Designing a minibinder for ParE

The target is the plasmid stabilization system protein ParE, from Rhizobiaceae.

Target sequence: MEVVYLPQAVADLRWMRRYYVSIFPQGAKRAREQVVATERLLSGNPHVGEMLGIADVREFPIRRTPFTFIYRIRSERVEILRVWDQRGDPGRFSV

Starting binder sequence: MKLSREEQLKLLYLFLDASPEMKRRFRRMSDEELERFFDRVEEVAEEVAKGYAREWFEDLEEEEQ

Predicted structure:
Amino acid sequence: MEVVYLPQAVADLRWMRRYYVSIFPQGAKRAREQVVATERLLSGNPHVGEMLGIADVREFPIRRTPFTFIYRIRSERVEILRVWDQRGDPGRFSV
Amino acid sequence: MKLSREEQLKLLYLFLDASPEMKRRFRRMSDEELERFFDRVEEVAEEVAKGYAREWFEDLEEEEQ
């Protein structure tokens, strides 16, 4: 199943990249590898993520990073909505 | 099948990384206005969606020259 990134997820990825390049340069290559590995996992196993309770939205952690994919399953593809820093605001899903 | 107003708001916050000011504006919309705005945001987001893992990998290599 194809994995695509919505616009805010693209911006989140750029922020994640900047975080690693500036703060943890020695971990940047591994973080990139984990993003790719997790994308491939979701491509073959889209239902592995935990339901967030927001419509059909799921989360799945990117191993060895503080980041999580926030995603949903559409008919022909997996859509990544956000690449979320788990250390962020706990009220971020509040209405 | 049909998303509630609350679900539309929560998804909009994910799609747009909404600020507190943006959240207030969305909450002031009528159900009809919100549904139309949500549909447009979702449609545009999906239209421009990218397979970015490949590009992210390439971008890092270019900068590491």

Every structure and outcome here comes from a structure prediction model and its scoring of the interface, not from measurement.

What does proline in place of the binder's Lys50 do? This loop residue makes a backbone-to-backbone hydrogen bond with target Tyr5. Predicted affinity falls, so the starting design remains the running best. Pro50 holds no lasting contact, and binder Ala45 loses its packing against target Pro7. Proline lacks an amide hydrogen and restricts the backbone, either of which could spoil the pairing.

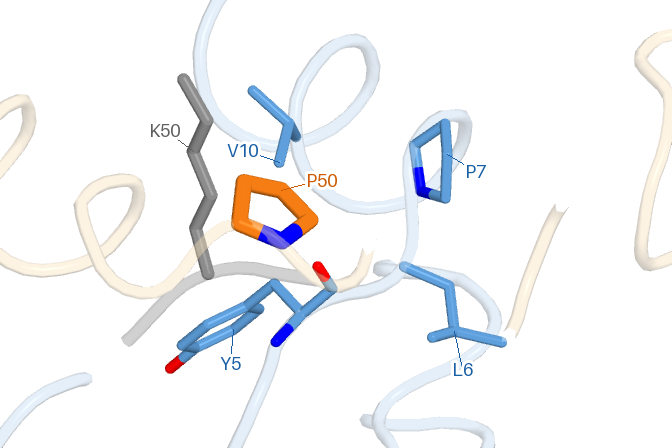
Proline (orange) in place of binder Lys50 (gray), with target Tyr5, Leu6, Pro7 and Val10 in blue. These views use one predicted model apiece and draw its polar contacts as dashes; the text goes by what most predictions agree on, which may be fewer bonds.

How about leucine in place of Glu42 and glutamine in place of Tyr52? Glu42, on the binder's third helix, forms salt bridges with target Arg72 and Arg74, while the loop residue Tyr52 rests on target Val10. This mutant is far inferior by the score, and the model cannot place it reliably. Removing a negative charge beside two arginines is a plausible cause, though either replacement could contribute.

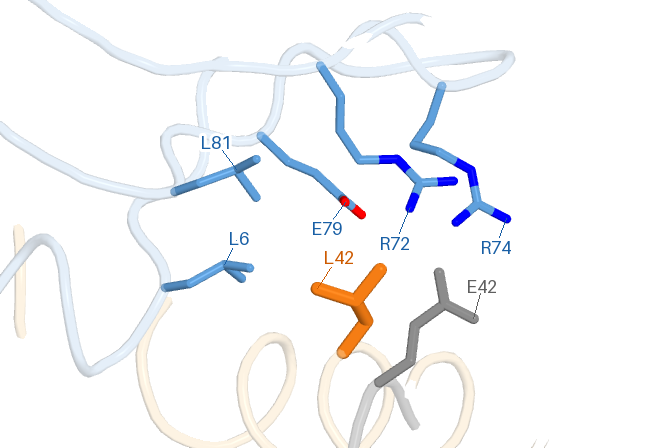
Leucine in place of Glu42, near target Arg72, Arg74 and Glu79.

What happens with tyrosine in place of Leu3, a loop residue near the binder's N-terminus that only grazes target Ala55? The replacement is expected to enhance affinity, and it joins the running best. Tyr3 lies against target Ala55 and Asp56 and hydrogen-bonds to Asp56 and Arg72. A ring tipped with a hydroxyl probably suits this charged patch because it offers both packing and polar bonds, which leucine's side chain cannot.

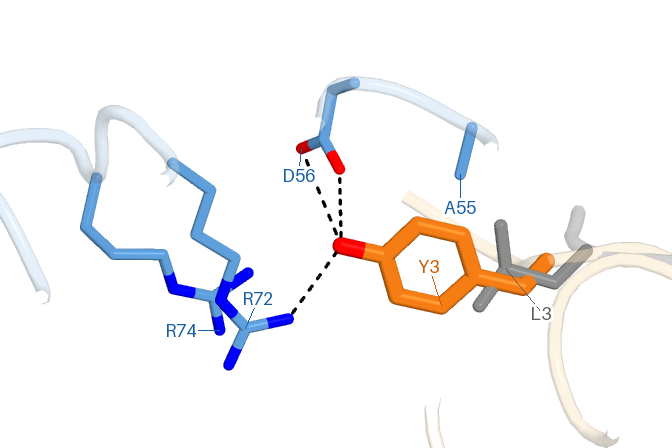
Tyrosine in place of Leu3, near target Ala55, Asp56 and Arg72.

What comes of lysine in place of Glu6 with tryptophan in place of Phe57? Glu6, on the first helix, has no consistent partner, whereas Phe57, on the fourth, sits against target Arg17, Arg32 and Val35. Predicted affinity hardly moves, and neither replacement is kept. Lys6 also finds no partner, and Trp57 meets target Met16, Arg17 and Arg32, apparently trading one set of contacts for a comparable one.

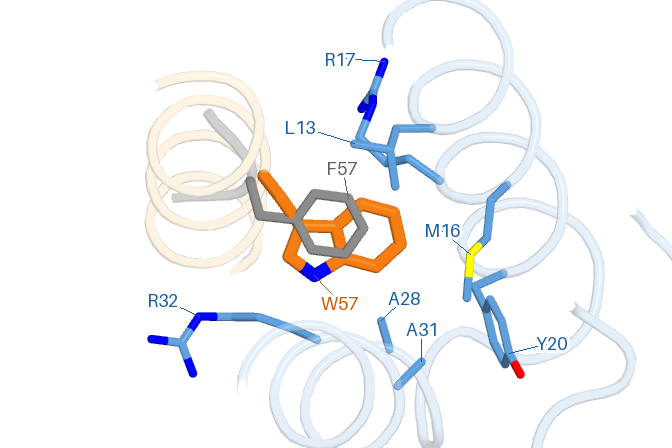
Tryptophan in place of Phe57, near target Met16, Arg17 and Arg32.

How does the binder fare with glycine in place of Asp17 and aspartate in place of Glu61? From its loop, Asp17 touches target Gln8 and forms a salt bridge with Arg82. Glu61, on the fourth helix, merely brushes target Arg17. The pair is expected to hurt and is dropped. Gly17 scarcely reaches either former partner, a loss that seems to outweigh the new salt bridge from Asp61 to target Arg32.

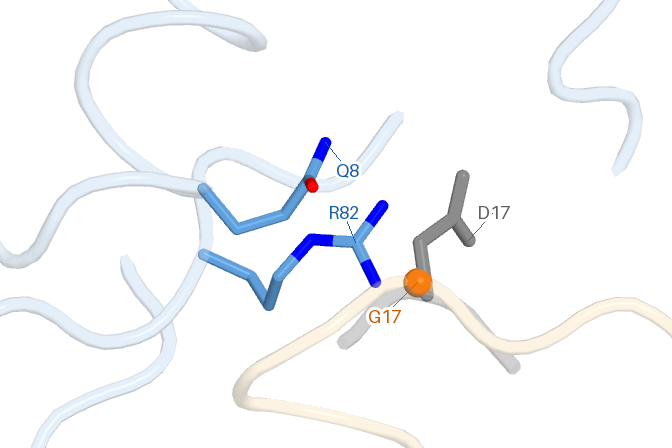
Glycine in place of Asp17, near target Gln8 and Arg82.

What does tryptophan in place of Phe57 do alone, where the old ring contacts target Arg17, Arg32 and Val35? The mutant is about level by the score, so phenylalanine stays. Trp57 leans on target Arg32 and Val35 but not Arg17, suggesting that its extra surface goes unused in this pose.

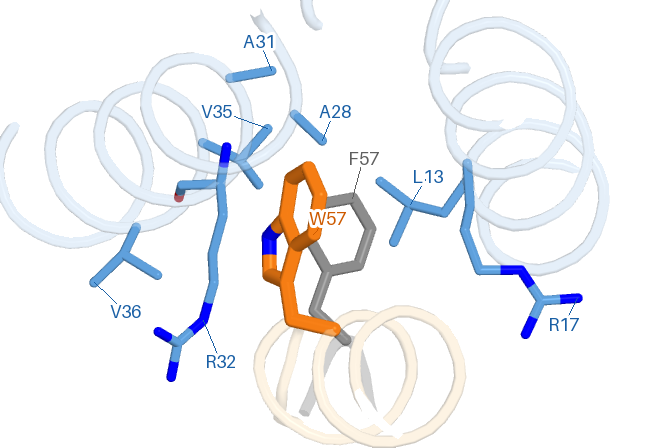
Tryptophan in place of Phe57, near target Arg17, Arg32 and Val35.

And arginine in place of Glu46? This third-helix glutamate pairs with target Arg72 and Arg74, makes a backbone hydrogen bond to Arg77, and lies against the similarly charged Glu79. The replacement is expected to reduce affinity and is left behind. Arg46 retains the backbone bond but loses both salt bridges and brings positive charge close to target Arg72 and Arg77. The arginines appear to matter more here than the neighboring glutamate.

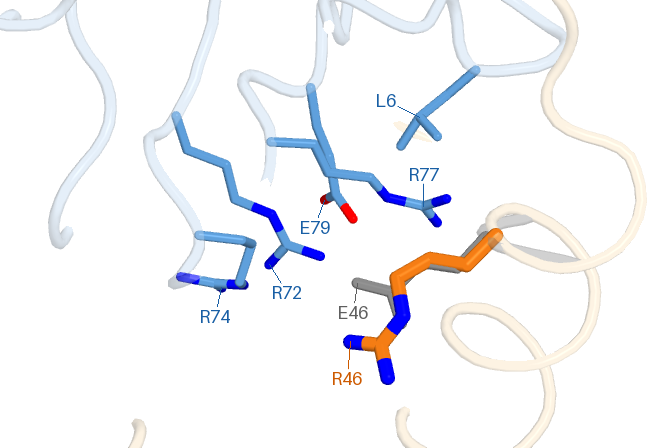
Arginine in place of Glu46, near target Arg72, Arg74, Arg77 and Glu79.

What about aspartate in place of Glu7 and glutamate in place of Leu60? Glu7, on the first helix, touches target Ala55. Leu60, on the fourth, meets target Arg17 through packing and a backbone hydrogen bond. Little change in affinity is expected, and the running best stands. Both new residues keep the packing, with Asp7 adding a hydrogen bond to the Ala55 backbone and Glu60 losing the one to Arg17. The small changes may cancel.

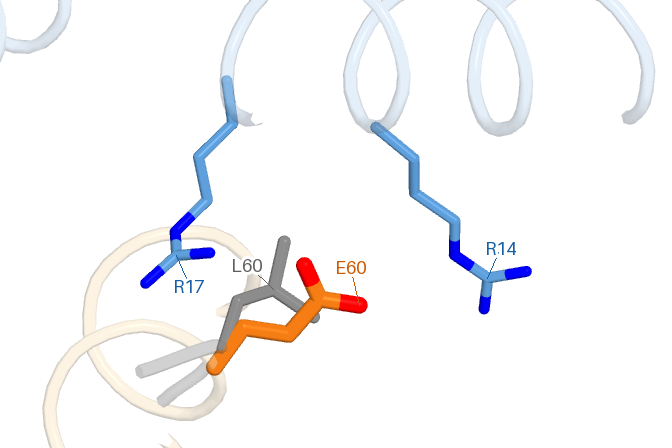
Glutamate in place of Leu60, near target Arg14 and Arg17.

What follows from aspartate in place of Glu46 and glutamate in place of Lys50? Glu46 bridges target Arg72 and Arg74, and Lys50 now touches target Val10 as well as bonding to Tyr5. Predicted affinity falls, and the mutant is set aside. Asp46 pairs with target Arg77 instead, while Glu50 has no stable contact. Aspartate may be too short for the original bridges, but the loosened loop could equally be responsible.

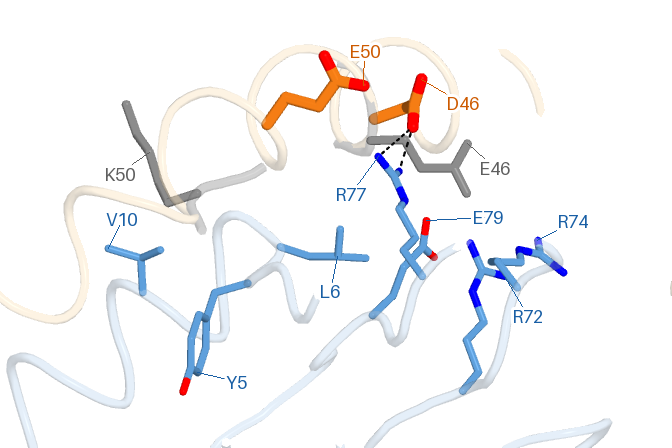
Aspartate in place of Glu46 and glutamate in place of Lys50, near target Tyr5, Arg72 and Arg77.

How does the first helix respond to histidine in place of Lys10 and methionine in place of Leu14? Lys10 lies on target Ile54, and Leu14 on target Val57 and Arg82. The mutant is superior by the score and becomes the running best. His10 keeps the Ile54 contact, Met14 adds target Ile54 and Phe93 to leucine's partners, and binder Arg27 gains a hydrogen bond to the backbone of target Val95. Flexible methionine may fit this largely hydrophobic surface better, though its effect cannot be separated from histidine's.

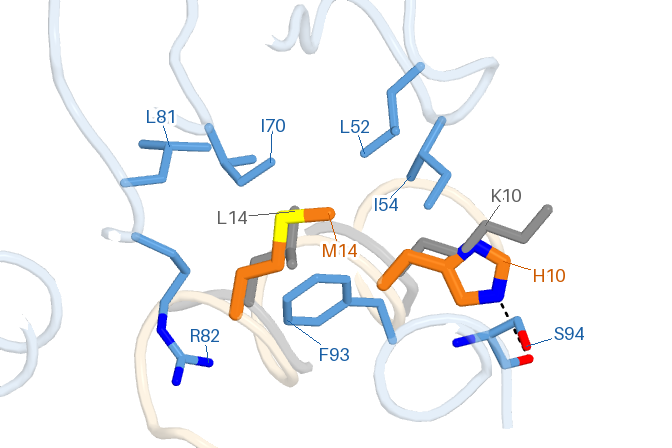
Histidine in place of Lys10 and methionine in place of Leu14, near target Ile54, Arg82 and Phe93.

What of valine in place of Met14 and leucine in place of Phe15? Met14 spans target Ile54, Val57, Arg82 and Phe93, and its helix neighbor Phe15 covers target Leu6 and Leu81. Predicted affinity falls sharply, so both old residues stay. Val14 reaches only target Leu81 and Phe93, and Leu15 makes just glancing contacts. Shrinking two adjacent side chains probably leaves this surface poorly filled.

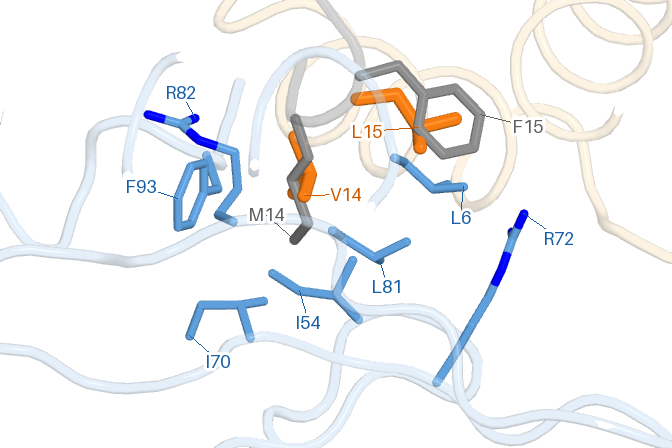
Valine in place of Met14 and leucine in place of Phe15, near target Leu6, Leu81 and Phe93.

What if the binder has leucine in place of Met14 and valine in place of Ala49? Met14 has the contacts just described, and the loop residue Ala49 nestles against target Val4 and Leu6. This combination is expected to hurt badly and is discarded. Leu14 loses target Ile54, while Val49 shifts to target Val10 and a backbone bond with Tyr5. Binder Ala45 also leaves target Pro7, and binder Glu46 loses its bridge to Arg72. Since earlier designs carry Leu14, extra bulk at position 49 displacing the third helix is a reasonable suspicion.

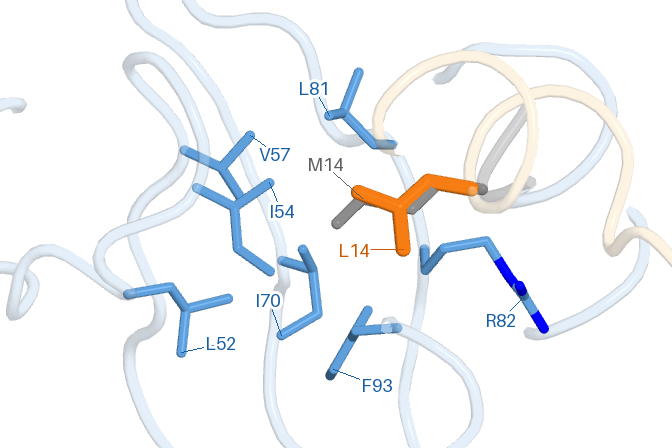
Leucine in place of Met14, near target Ile54, Val57, Arg82 and Phe93.

What is the effect of aspartate in place of Glu58, a fourth-helix residue with no regular target contact? Predicted affinity is essentially unchanged, and so the running best keeps glutamate. Asp58 does form a salt bridge with target Arg32, but such pairs can be worth little when water competes for both charges.

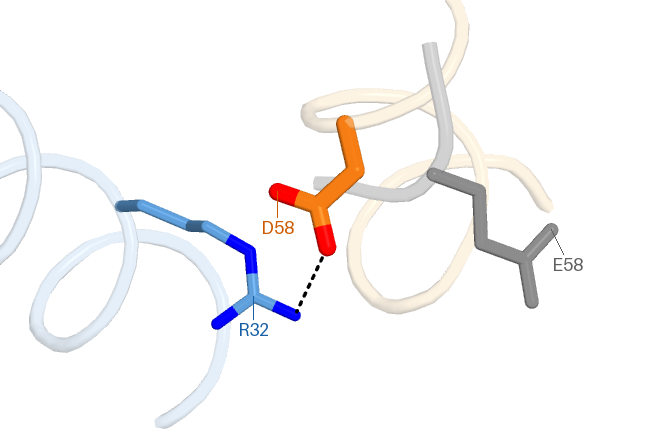
Aspartate in place of Glu58, near target Arg32.

How do leucine in place of Glu7 and phenylalanine in place of Leu60 turn out? The old residues rest on target Ala55 and Arg17, respectively. The mutant is expected to reduce affinity greatly and goes no further. The model settles on no trustworthy arrangement, so there are no contacts to explain the drop or assign it to either replacement.

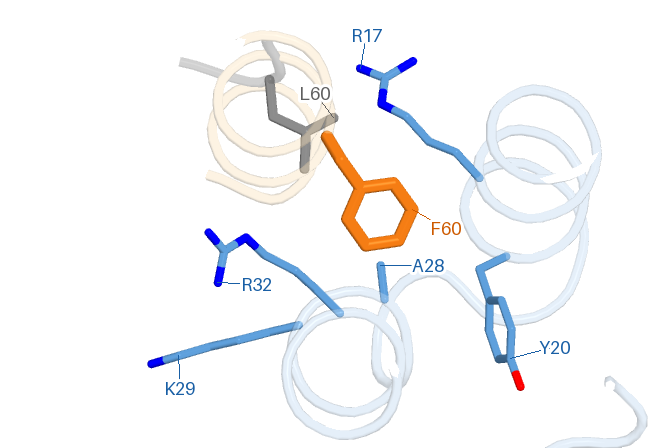
An overlay of phenylalanine in place of Leu60, near target Arg17, Tyr20 and Arg32.

What about serine in place of Tyr52 together with tryptophan in place of Phe57? In the running best, Tyr52 only skims target Tyr5, and Phe57 contacts just target Arg32. Predicted affinity rises, and both replacements are carried forward. Ser52 hydrogen-bonds to target Glu39, and Trp57 spreads over target Leu13, Arg17, Arg32 and Val35. Binder Trp56, Glu58 and Leu60 gain contacts with target Tyr5, Arg32 and Leu13, respectively. Tryptophan alone makes little difference in an earlier design, so the smaller residue at 52 may let the fourth helix settle where the larger ring is useful.

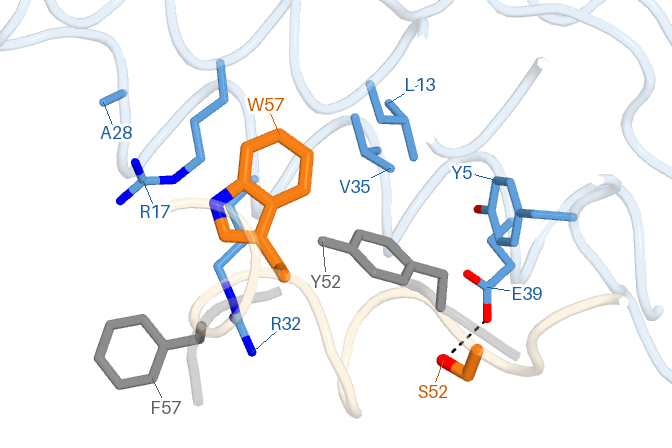
An overlay of serine in place of Tyr52 and tryptophan in place of Phe57, near target Leu13, Arg32 and Glu39.

What happens with tryptophan in place of Tyr3 and lysine in place of Glu58? Tyr3 touches target Ala55 and hydrogen-bonds to Asp56 and Arg72, while Glu58 now pairs with target Arg32. By the score this mutant is much inferior, and it is not kept. Its position on the target is uncertain. Tryptophan lacks tyrosine's hydroxyl, and lysine would face a like charge, so either could be to blame.

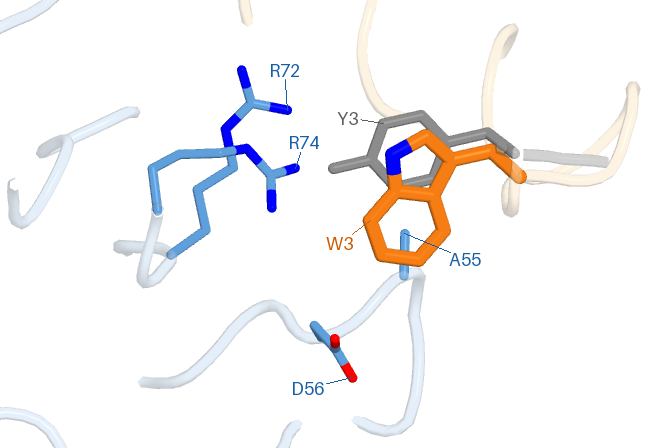
Tryptophan in place of Tyr3, near target Ala55, Asp56 and Arg72.

And tyrosine in place of Glu42 with glutamate in place of Lys50? Glu42 bridges target Arg72 and Arg74, and Lys50 engages target Tyr5 and Val10. Predicted affinity falls steeply, leaving the running best as it is. No dependable pose emerges, as with the earlier mutant lacking Glu42. That points toward its salt bridges, although both mutants carry a second replacement.

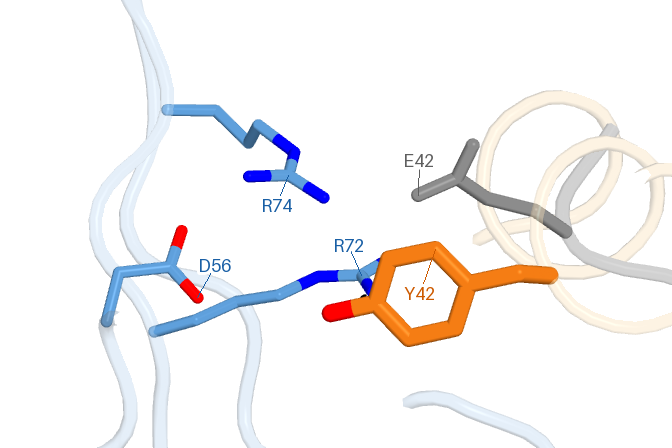
Tyrosine in place of Glu42, near target Asp56, Arg72 and Arg74.

What does aspartate in place of Glu61 do by itself, now that Glu61 lies against target Arg17 in a salt bridge? It is expected neither to help nor to hurt, and glutamate is retained. Asp61 has no persistent contact, and binder Glu63 loses its bridge to target Arg14. These pairs near the binder's C-terminus seem to contribute little.

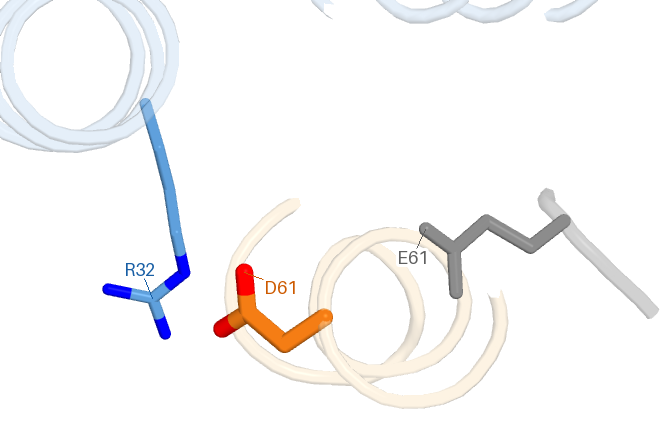
An overlay of aspartate in place of Glu61, with target Arg32.

What comes of valine in place of Ala45 and aspartate in place of Glu58? Ala45, on the third helix, touches target Pro7, and Glu58 pairs with target Arg32. The mutant is expected to enhance affinity and takes over as the running best. Val45 covers both target Leu6 and Pro7, while Asp58 hardly reaches Arg32 and binder Tyr13 loses contact with target Val95. Added hydrophobic packing is the likelier explanation, since Asp58 alone is neutral, albeit in an earlier design.

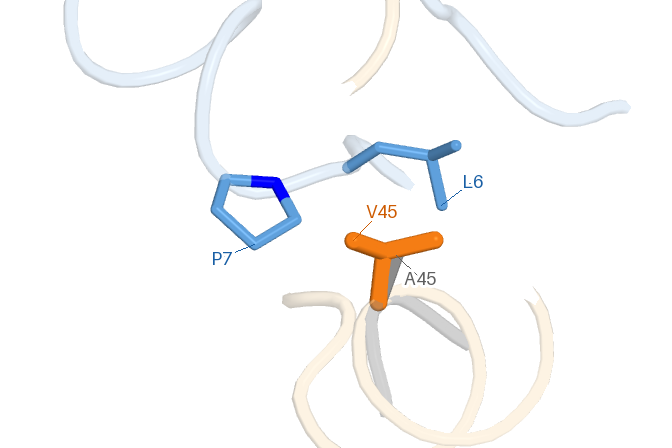
Valine in place of Ala45, near target Leu6 and Pro7.

That mutant is the overall best, far superior to the start by the score and with a confidently predicted interface. It carries Tyr3, His10, Met14, Val45, Ser52, Trp57 and Asp58.

Final binder sequence: MKYSREEQLHLLYMFLDASPEMKRRFRRMSDEELERFFDRVEEVVEEVAKGSAREWWDDLEEEEQ

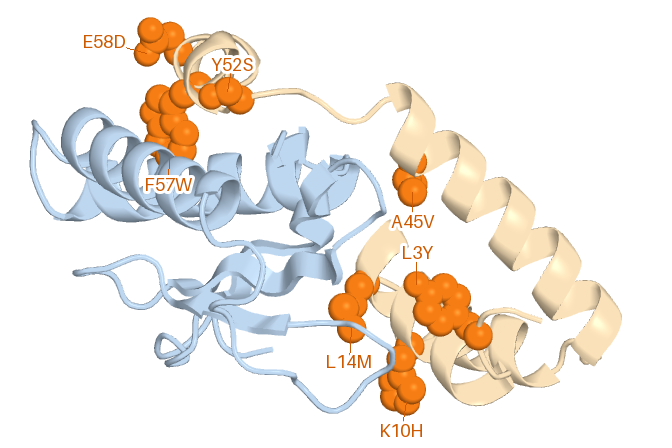
The final complex, with the target pale blue, the binder pale orange and the side chains that differ from the start as orange spheres.

So what does ParE want from a binder? The predictions favor acidic side chains facing its arginines: glutamates at binder positions 42 and 46 for target Arg72 and Arg74, and aspartate at 17 for Arg82. Tyrosine at binder position 3 adds hydrogen bonds to target Asp56 and Arg72, and is the only gain traced to a single replacement.

They also favor hydrophobic side chains sized to their sites. Binder Met14, alongside His10, and Phe15 cover the surface around target Ile54, Val57 and Leu81, while binder Val45 sits on target Leu6 and Pro7. The following loop does best with a small alanine at 49 and lysine at 50, whose backbone pairs with target Tyr5. Serine at 52 and tryptophan at 57 are favored together, with the fourth helix lying against target Leu13, Arg17, Arg32 and Val35.

The predictions argue against proline at binder position 50 and positive charge at 46. With less certainty, because the replacements come in pairs, they also discourage removing the acids at 17 and 42, shortening Glu46, placing glutamate at 50, shrinking 14 and 15, or enlarging 49, as well as combining Leu7 with Phe60 or Trp3 with Lys58. Salt bridges from binder positions 58, 61 and 63 appear to deserve less attention, since they come and go with little change in predicted affinity.